Side-chain preferences of a nanobody against a plasmid stabilization system protein

A phenylalanine is the lone aromatic residue of the site considered here on the target, a plasmid stabilization system protein. It lies among aliphatic side chains on a helical surface, bordered by charged residues and an N-terminal strand. All structures and changes in binding described below come from computational prediction, with no laboratory measurement.

Target sequence: MTRIELAPEVADDFEWILDHLDHYRANDPAARIREIIDAIGVLASNPLIGRPTDNDNRELVIGRRSHGYLALYRYVAGIDTVFVLAVRSQREAGFER

Starting nanobody sequence: EVQLVESGGGVVQPGRSLRLSCAASGFTLRRYATHWVRQAPGKGLEWIGYIYLRVYTDYNPSLKSLVTISRDDSTNTLYLQMNSLRAEDTAIYYCAKLEGEYIHLTSPADLDYWGKGTLVTVSS

In silico complex, binder last:
């Protein structure tokens, strides 16, 4: 299976998401994080499933009927590894880094 | 540099509880998943569980009713609470982390940074 590595900055993105969920008193913020991590886990069997973007990056869409999330990642075939670079809500304008 | 120092081990009677500590330096526990692993005498490594972020824990299914992992971000300290201890819980207990954060850990031996461990002996 393809290896998936999360950049340390992704923990900061998750903390931002948790802060947002707490602010709006969303139900079960921990379950939302599990949903995102589980969705990213699909890349272990399907590393190219995300939509291609610039510079060999890809975006994985997470969630559908309510406000969802995007994971920005890159697949490096030579070492069979996905590097997840950022995670954010779909309601925000693009990735700034 | 990354350092992990376990403490709180010792001799304890069956049925009692024990809390182990892991003092972390060189990184923040908030940003990295940090694991508890144990090794009983003559046995291989057994993964206990991890904590990631302030709300995400996962446990070895065979142990999850007996253990709780928590942390204190103000002291950068990881904890393992063990309840209803049994003789088979006698082991060296380690905290450990990866250099990067991987979603799939295929073996506890793949963890990059390890403490020296703390011995827990459960004997009547």
């Amino acid at each position: 299976m393809t290896r998936i590595e999360l950049a340390p900055e992704v923990a900061d993105d998750f903390e931002w998401i948790l802060d947002h969920l707490d602010h709006y008193r969303a139900n079960d913020p921990a379950a939302r994080i599990r949903e995102i991590i589980d969705a990213i886990g699909v890349l272990a069997s399907n590393p190219l499933i995300g939509r291609p973007t610039d510079n060999d990056n890809r975006e994985l869409v997470i969630g559908r009927r309510s406000h969802g999330y995007l994971a920005l990642y890159r697949y490096v075939a030579g070492i069979d590894t996905v590097f997840v670079l950022a995670v954010r809500s779909q309601r925000e304008a693009g990735f700034e880094r | 540099e990354v350092q992990l120092v376990e403490s709180g081990g010792g001799v304890v009677q069956p049925g009692r509880s024990l809390r182990l500590s892991c003092a972390a330096s060189g990184f923040t526990l908030r940003r990295y998943a940090t694991h508890w692993v144990r090794q009983a005498p003559g046995k291989g490594l057994e993964w206990i569980g991890y904590i990631y972020l302030r709300v995400y824990t996962d446990y070895n299914p065979s142990l999850k009713s007996l253990v709780t992992i928590s942390r204190d971000d103000s002291t950068n300290t990881l904890y393992l609470q063990m309840n209803s201890l049994r003789a088979e819980d006698t082991a060296i207990y380690y905290c450990a982390k990866l250099e990067g954060e991987y979603i799939h850990l295929t073996s506890p031996a793949d963890l990059d940074y390890w403490g020296k461990g703390t011995l827990v002996t459960v004997s009547s």

Numbering is sequential along each chain and follows no antibody scheme. At the start, the binder's CDR1 meets target Pro8, Ala11 and Asp12, CDR2 covers the helices around target Phe14, and CDR3 runs along the strand. Each variant is made from the incumbent, the best design so far, and compared with it.

1. In CDR3, Glu101 to His is combined with Tyr102 to Asn. The glutamate pairs backbones with target Leu6, while the tyrosine hydrogen-bonds to target Arg3 and rests on Glu5. In this variant, the predicted interaction with the target is strengthened, and both mutations are carried forward. His101 lies against target Leu6 and Pro8, and Asn102 bonds to the Leu6 backbone. The pair may fit the strand better, though neither can be credited separately.

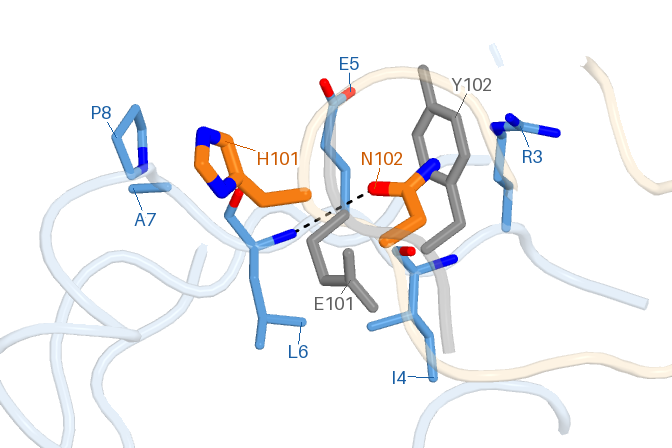
Glu101 to His and Tyr102 to Asn beside target Arg3 through Pro8, with old side chains gray, new ones orange and target residues blue. These views use one predicted model apiece and draw its polar contacts as dashes; only those that persist from model to model count as bonds in the text.

2. Tyr56 to Leu replaces a CDR2 ring that contacts target Ile33, Arg34 and Ile37. With leucine introduced, the computed affinity holds roughly steady, and the incumbent stays. Leu56 exchanges target Ile37 for Ala30, suggesting that another hydrophobic side chain can cover this patch comparably.

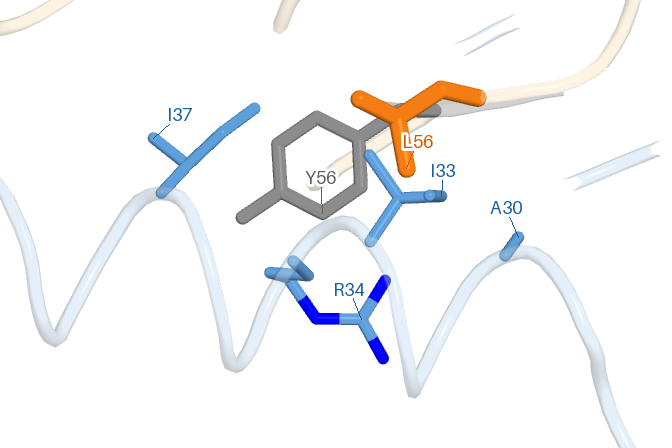
Tyr56 to Leu with target Ala30, Ile33, Arg34 and Ile37.

3. Gly100 to Asn and His104 to Phe both alter CDR3. The glycine has no steady contact; the histidine sits against target Ile4, Ile37, Ile40 and Gly41, bonding to the backbone of Ile37 and Gly41. The binder's modelled hold on the target is stronger, and this variant becomes the incumbent. Phe104 keeps those neighbours without the hydrogen bonds, while Asn100 only grazes target Glu5. A nonpolar ring plausibly suits this isoleucine-rich patch, although its effect is not isolated.

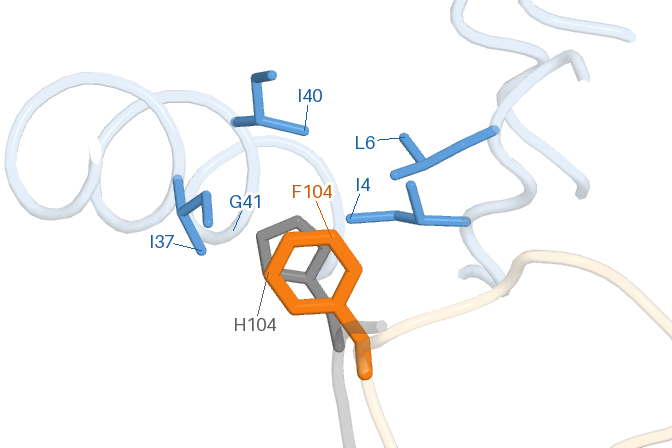
His104 to Phe among target Ile4, Ile37, Ile40 and Gly41.

4. Thr34 to Met changes a CDR1 residue with no stable target contact, and Asp58 to Val changes a CDR2 residue salt-bridged to target Arg34. In silico, the pair should raise affinity, and both are retained. Neither new side chain engages the target, but binder His101 gains a backbone hydrogen bond with target Leu6. An indirect effect on loop conformation may outweigh the lost bridge.

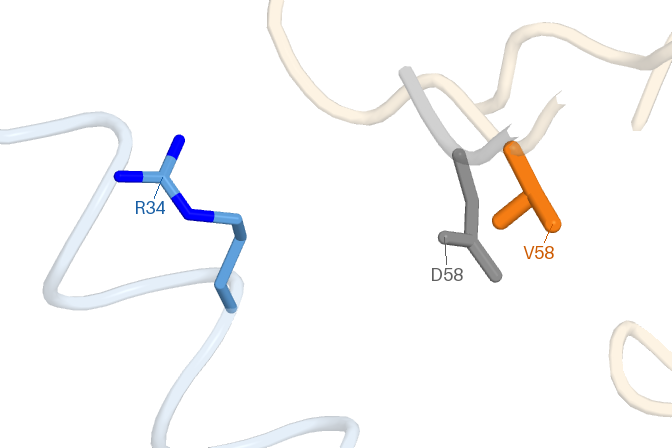
Asp58 to Val beside target Arg34.

5. Leu29 to Phe enlarges a CDR1 residue that makes no lasting contact with the target. In this variant, the computed interaction is strengthened, and Phe29 joins the incumbent. The ring also stays off the target, yet binder Leu53 now reaches target Glu15, and binder Asn102 rests on target Ile4. Better packing within the nanobody could be positioning its loops.

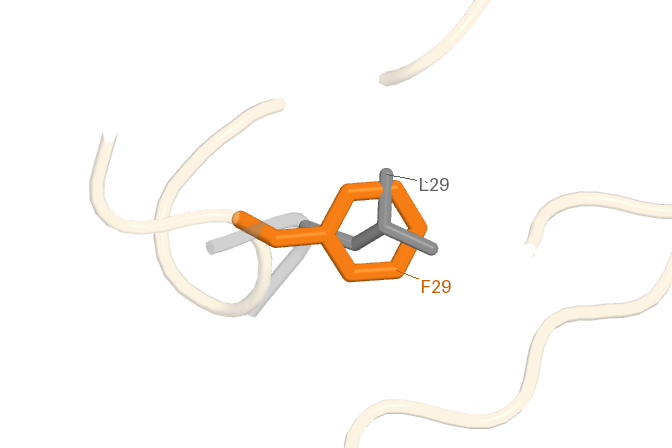
Leu29 to Phe, with no target residue near enough to draw.

6. Arg30 to Asn in CDR1 accompanies Asn102 to Ala. The arginine forms a salt bridge with target Asp12, and Asn102 by now bonds to the backbone of target Ile4. With both mutations introduced, predicted affinity falls, and neither is kept. Asn30 merely brushes target Ala11, and Ala102 scarcely meets the strand. Losing either polar interaction could account for the decline.

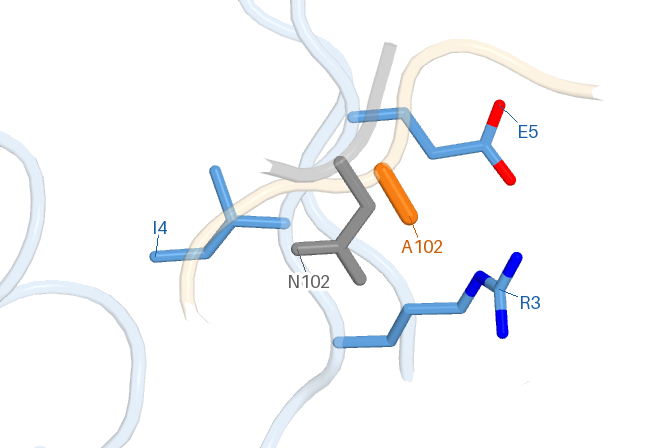
Asn102 to Ala beside target Arg3, Ile4 and Glu5.

7. Tyr52 to Met is paired with Asn102 to Asp. The CDR2 tyrosine spans target Leu6, Ala11, Phe14 and Ile37, while the asparagine bonds to target Ile4. The binder's expected hold is weaker, so the incumbent stands. Met52 retains only target Phe14 and Ile37, and Asp102 turns to a salt bridge with target Arg3. The new charge pair apparently cannot offset reduced packing and the lost backbone bond.

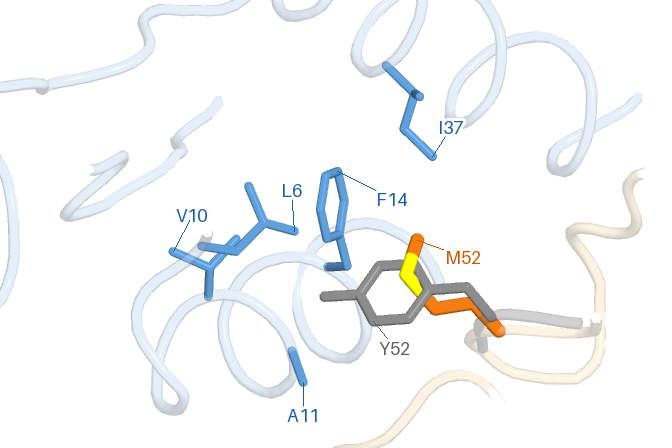
Tyr52 to Met among target Leu6, Ala11, Phe14 and Ile37.

8. His101 to Lys replaces a residue that lies on target Leu6 and Pro8 and pairs backbones with Leu6. In silico, this mutation should lower affinity sharply, and it is discarded. Lys101 makes the same contacts, so these do not explain the loss. A compact, largely neutral ring may suit this nonpolar spot better than a flexible, charged chain.

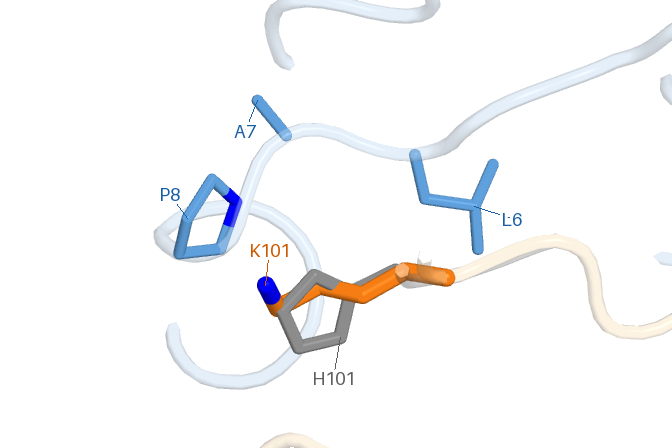
His101 to Lys beside target Leu6, Ala7 and Pro8.

9. Ile103 to Phe alters a CDR3 side chain resting against target Leu6 and Ile37. In this variant, the modelled interaction is greatly weakened, and isoleucine stays. Phe103 touches the same residues, but binder Asn102 loses its packing against target Ile4. That small change hardly explains so large an effect; the ring may be the wrong shape for the space between strand and helix.

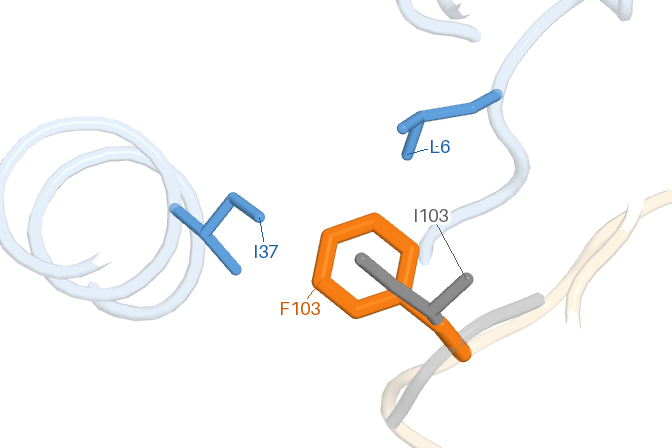
Ile103 to Phe with target Leu6 and Ile37.

10. Leu53 to Phe and Thr57 to Glu both lie in CDR2. The leucine contacts target Ala11, Phe14 and Glu15, and the threonine's backbone bonds to target Arg34. With these mutations introduced, computed affinity falls, and the pair is dropped. Phe53 shifts from target Ala11 toward Leu18 and Ile33, Glu57 has no steady partner, and binder Tyr52 loses target Ala11. The larger ring may disturb its neighbours, though the missing hydrogen bond could also matter.

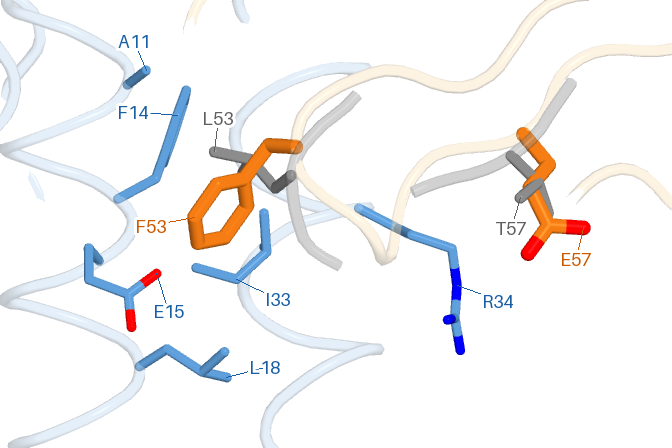
Leu53 to Phe and Thr57 to Glu near target Ala11, Phe14, Leu18 and Arg34.

11. Tyr56 to Phe removes the hydroxyl from a ring lying against target Arg34 and Ile37. The binder's predicted hold is essentially unchanged, and the incumbent keeps tyrosine. Phe56 preserves both contacts, which suggests, as the leucine variant does, that the hydroxyl contributes little.

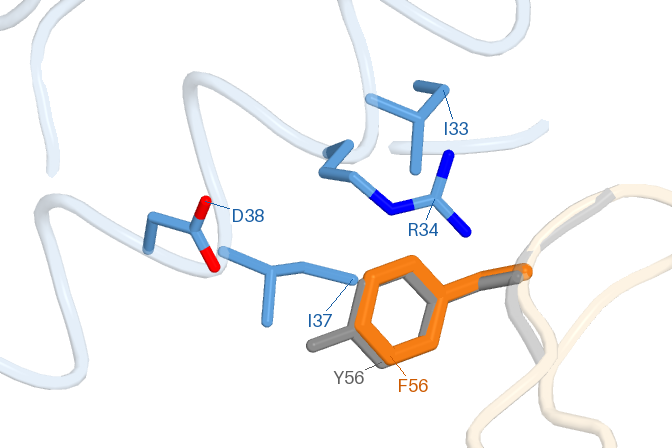
Tyr56 to Phe with target Ile33, Arg34, Ile37 and Asp38.

12. Ile103 to Met is combined with Phe104 to Gly. The isoleucine touches target Leu6 and Ile37, and the phenylalanine covers target Ile4, Ile37, Ile40 and Gly41. In silico, the combination should lower affinity, and it is set aside. Met103 extends to target Ile4 and Ile40, whereas Gly104 makes no steady contact. Methionine seems to compensate only partly for the missing ring.

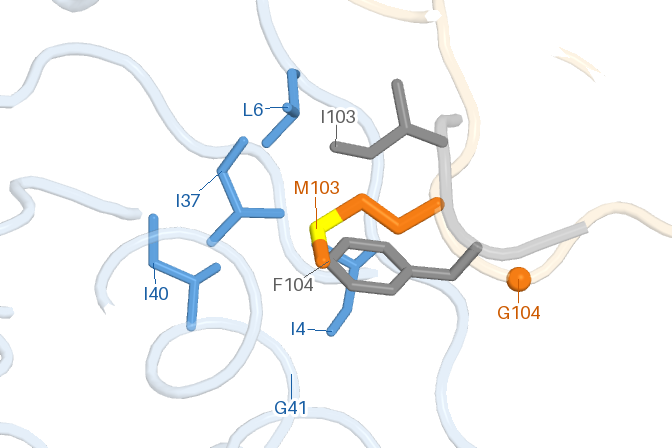
Ile103 to Met and Phe104 to Gly among target Ile4, Leu6, Ile37 and Ile40.

13. Tyr52 to Ile accompanies Asn100 to Lys. The tyrosine occupies the patch around target Phe14, and the asparagine now hydrogen-bonds to target Glu5. In this variant, the predicted interaction is severely weakened, and the incumbent remains. Ile52 disengages from the target, while Lys100 touches Glu5 without the bond. Isoleucine is probably too short to replace the ring, although lysine may share responsibility.

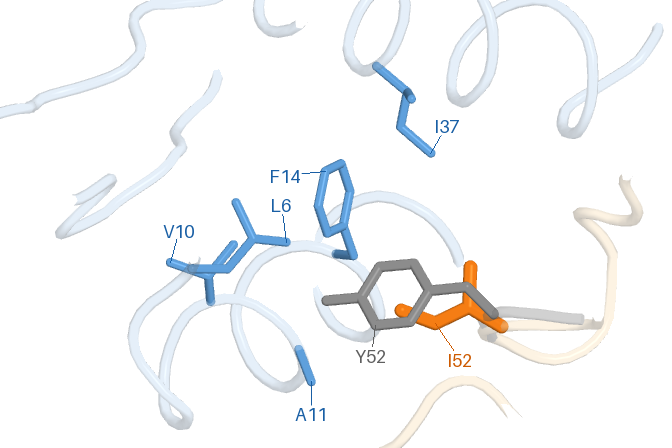
Tyr52 to Ile with target Leu6, Ala11, Phe14 and Ile37.

14. Tyr52 to Ile is next paired with Arg54 to Tyr, replacing the ring beside target Phe14 and a CDR2 salt bridge to target Glu15. With both introduced, expected affinity falls steeply, and neither is retained. Ile52 only skims target Ile37, while Tyr54 lies on target Leu18 and bonds to Asp22. A ring at this other position apparently cannot make up for the lost interactions.

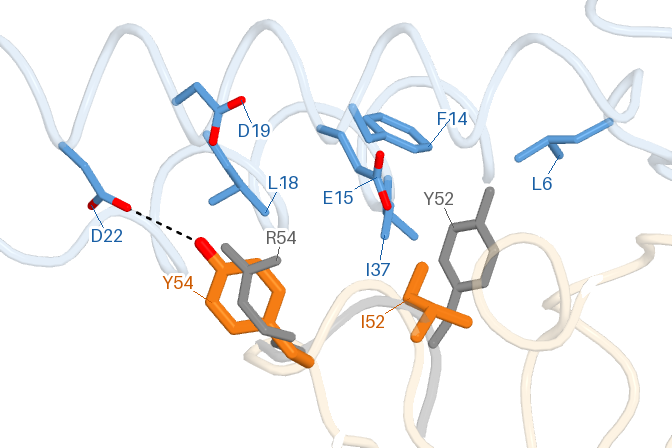
Tyr52 to Ile and Arg54 to Tyr near target Phe14, Glu15, Leu18, Asp22 and Ile37.

15. Tyr56 to Arg is combined with Asn102 to Trp. The tyrosine contacts target Arg34 and Ile37, and the asparagine bonds to the target Ile4 backbone. The binder's computed hold is far weaker, leaving the incumbent in place. Arg56 gains a salt bridge with target Asp38, but Trp102 lies on target Arg3 and Ile4 without a hydrogen bond, and binder His101 loses its backbone pairing. The bulky indole may pry CDR3 from the strand, though arginine could contribute to the loss.

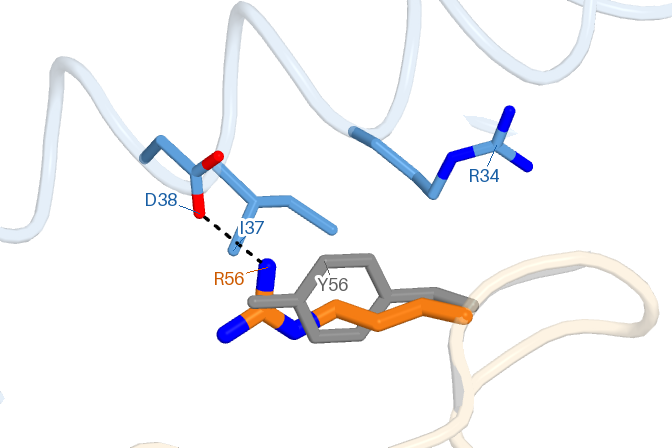
Tyr56 to Arg beside target Arg34, Ile37 and Asp38.

16. Asn100 to Gly and Thr106 to Lys alter CDR3, where the asparagine bonds to target Glu5 and the threonine has no stable partner. In silico, the pair should not appreciably alter affinity, and the incumbent is kept. Gly100 hardly reaches Glu5 and Lys106 stays free, but the backbone of binder His101 now bonds to that glutamate, perhaps replacing the lost interaction.

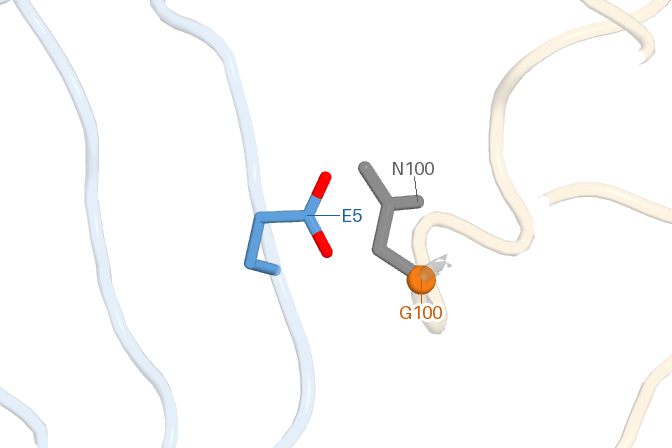
Asn100 to Gly beside target Glu5.

17. Arg31 to Leu in CDR1 accompanies Tyr52 to Ile. The arginine lies across target Pro8 and Ala11 and pairs with Asp12, while the tyrosine spans the neighbouring hydrophobic patch. In this variant, the modelled interaction is much weakened, and both mutations are rejected. Leu31 only brushes target Pro8 and Ala11, and Ile52 has no steady contact. Lost charge pairing and lost packing may both contribute.

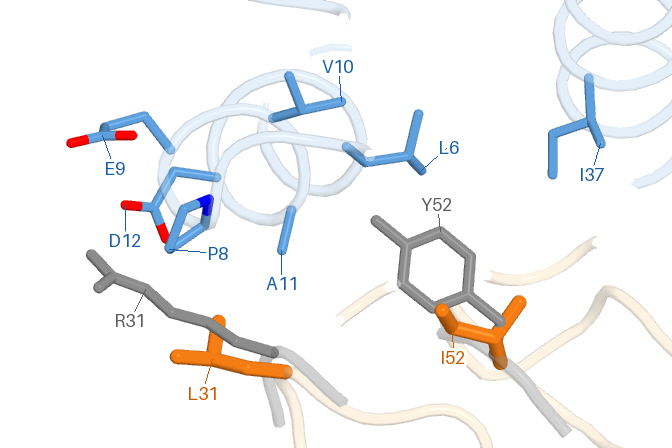
Arg31 to Leu and Tyr52 to Ile near target Leu6, Pro8, Ala11, Asp12 and Ile37.

18. Tyr52 to Val and Phe104 to Val replace the rings lying on target Phe14 and Ile40, respectively, both of which also touch target Ile37. With the valines introduced, predicted affinity falls sharply, and the incumbent stands. Val52 loses contact, and Val104 lies against target Met1, Arg3 and Ile4. Although binder Leu53 reaches over to target Leu6 and Ile37, the hydrophobic surface probably remains poorly filled.

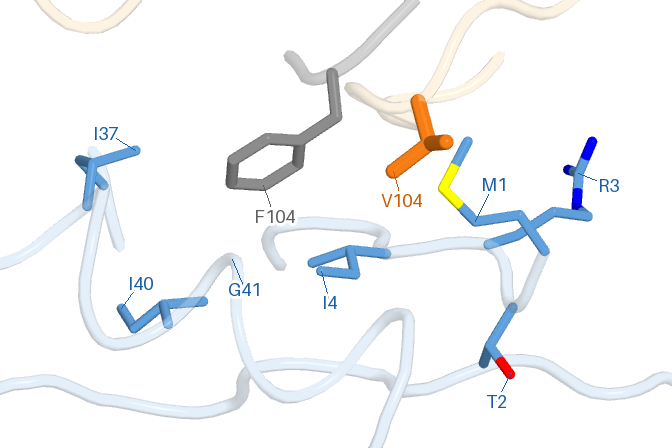
Phe104 to Val with target Met1, Arg3, Ile4, Ile37 and Ile40.

19. His101 to Leu is paired with Ile103 to Tyr. Both original residues touch target Leu6, the histidine also meeting target Pro8 and the isoleucine target Ile37. The binder's expected hold is weaker, and neither mutation is adopted. Leu101 moves to target Glu5, Ala7 and Phe83, while Tyr103 bonds to target Arg3 and rests on Glu5. Both leave Leu6, suggesting a less favorable placement of the loop along the strand.

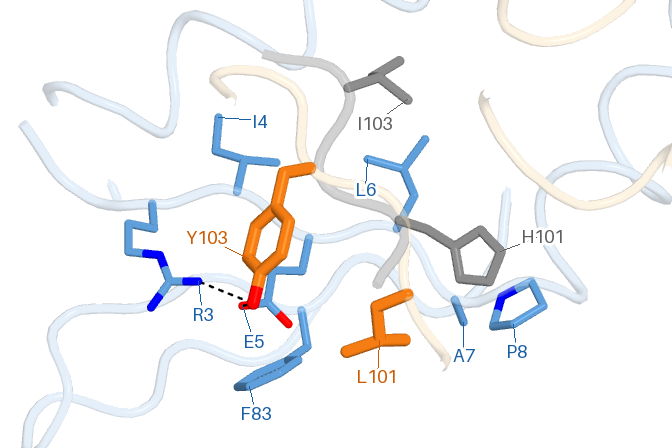
His101 to Leu and Ile103 to Tyr beside target Arg3 through Pro8 and Phe83.

The best design overall is variant 5, which is predicted to bind far better than the start. It carries Leu29 to Phe, Thr34 to Met, Asp58 to Val, Gly100 to Asn, Glu101 to His, Tyr102 to Asn and His104 to Phe.

Final sequence: EVQLVESGGGVVQPGRSLRLSCAASGFTFRRYAMHWVRQAPGKGLEWIGYIYLRVYTVYNPSLKSLVTISRDDSTNTLYLQMNSLRAEDTAIYYCAKLENHNIFLTSPADLDYWGKGTLVTVSS

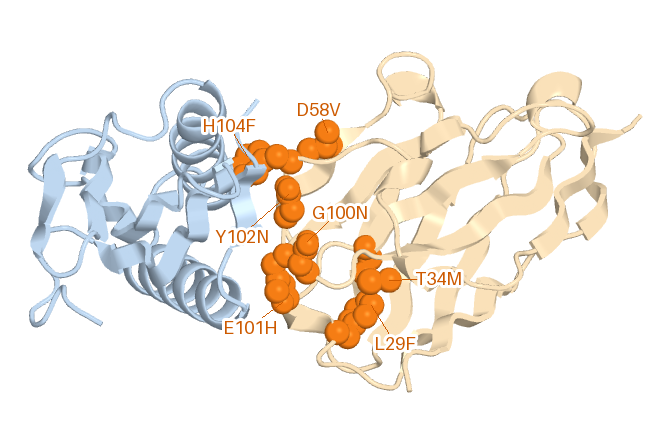
The final complex, with the target pale blue, the binder pale orange and side chains that differ from the start as orange spheres.

The predictions favor a binder that covers the target's hydrophobic surface, from Phe14 across Leu6 and Ile37 to Ile40, with aromatic rings at binder positions 52 and 104 and isoleucine at 103. Along the strand they favor binder His101 and Asn102, both hydrogen-bonded to the target backbone. At the rim, binder arginines 30, 31 and 54 complement target Asp12 and Glu15. Off the interface, binder Phe29 is favored, as are Met34 and Val58 together. Of these preferences, only those at 29, 101 and 103 rest on single mutations; the others are inferred from pairs.

Binder position 56 accepts tyrosine, phenylalanine or leucine, and positions 100 and 106 show some latitude. The predictions disfavor lysine at 101, an aromatic ring at 103, and combinations that shrink the rings at 52 or 104, remove the rim arginines or replace Asn102, even when a new salt bridge forms in exchange.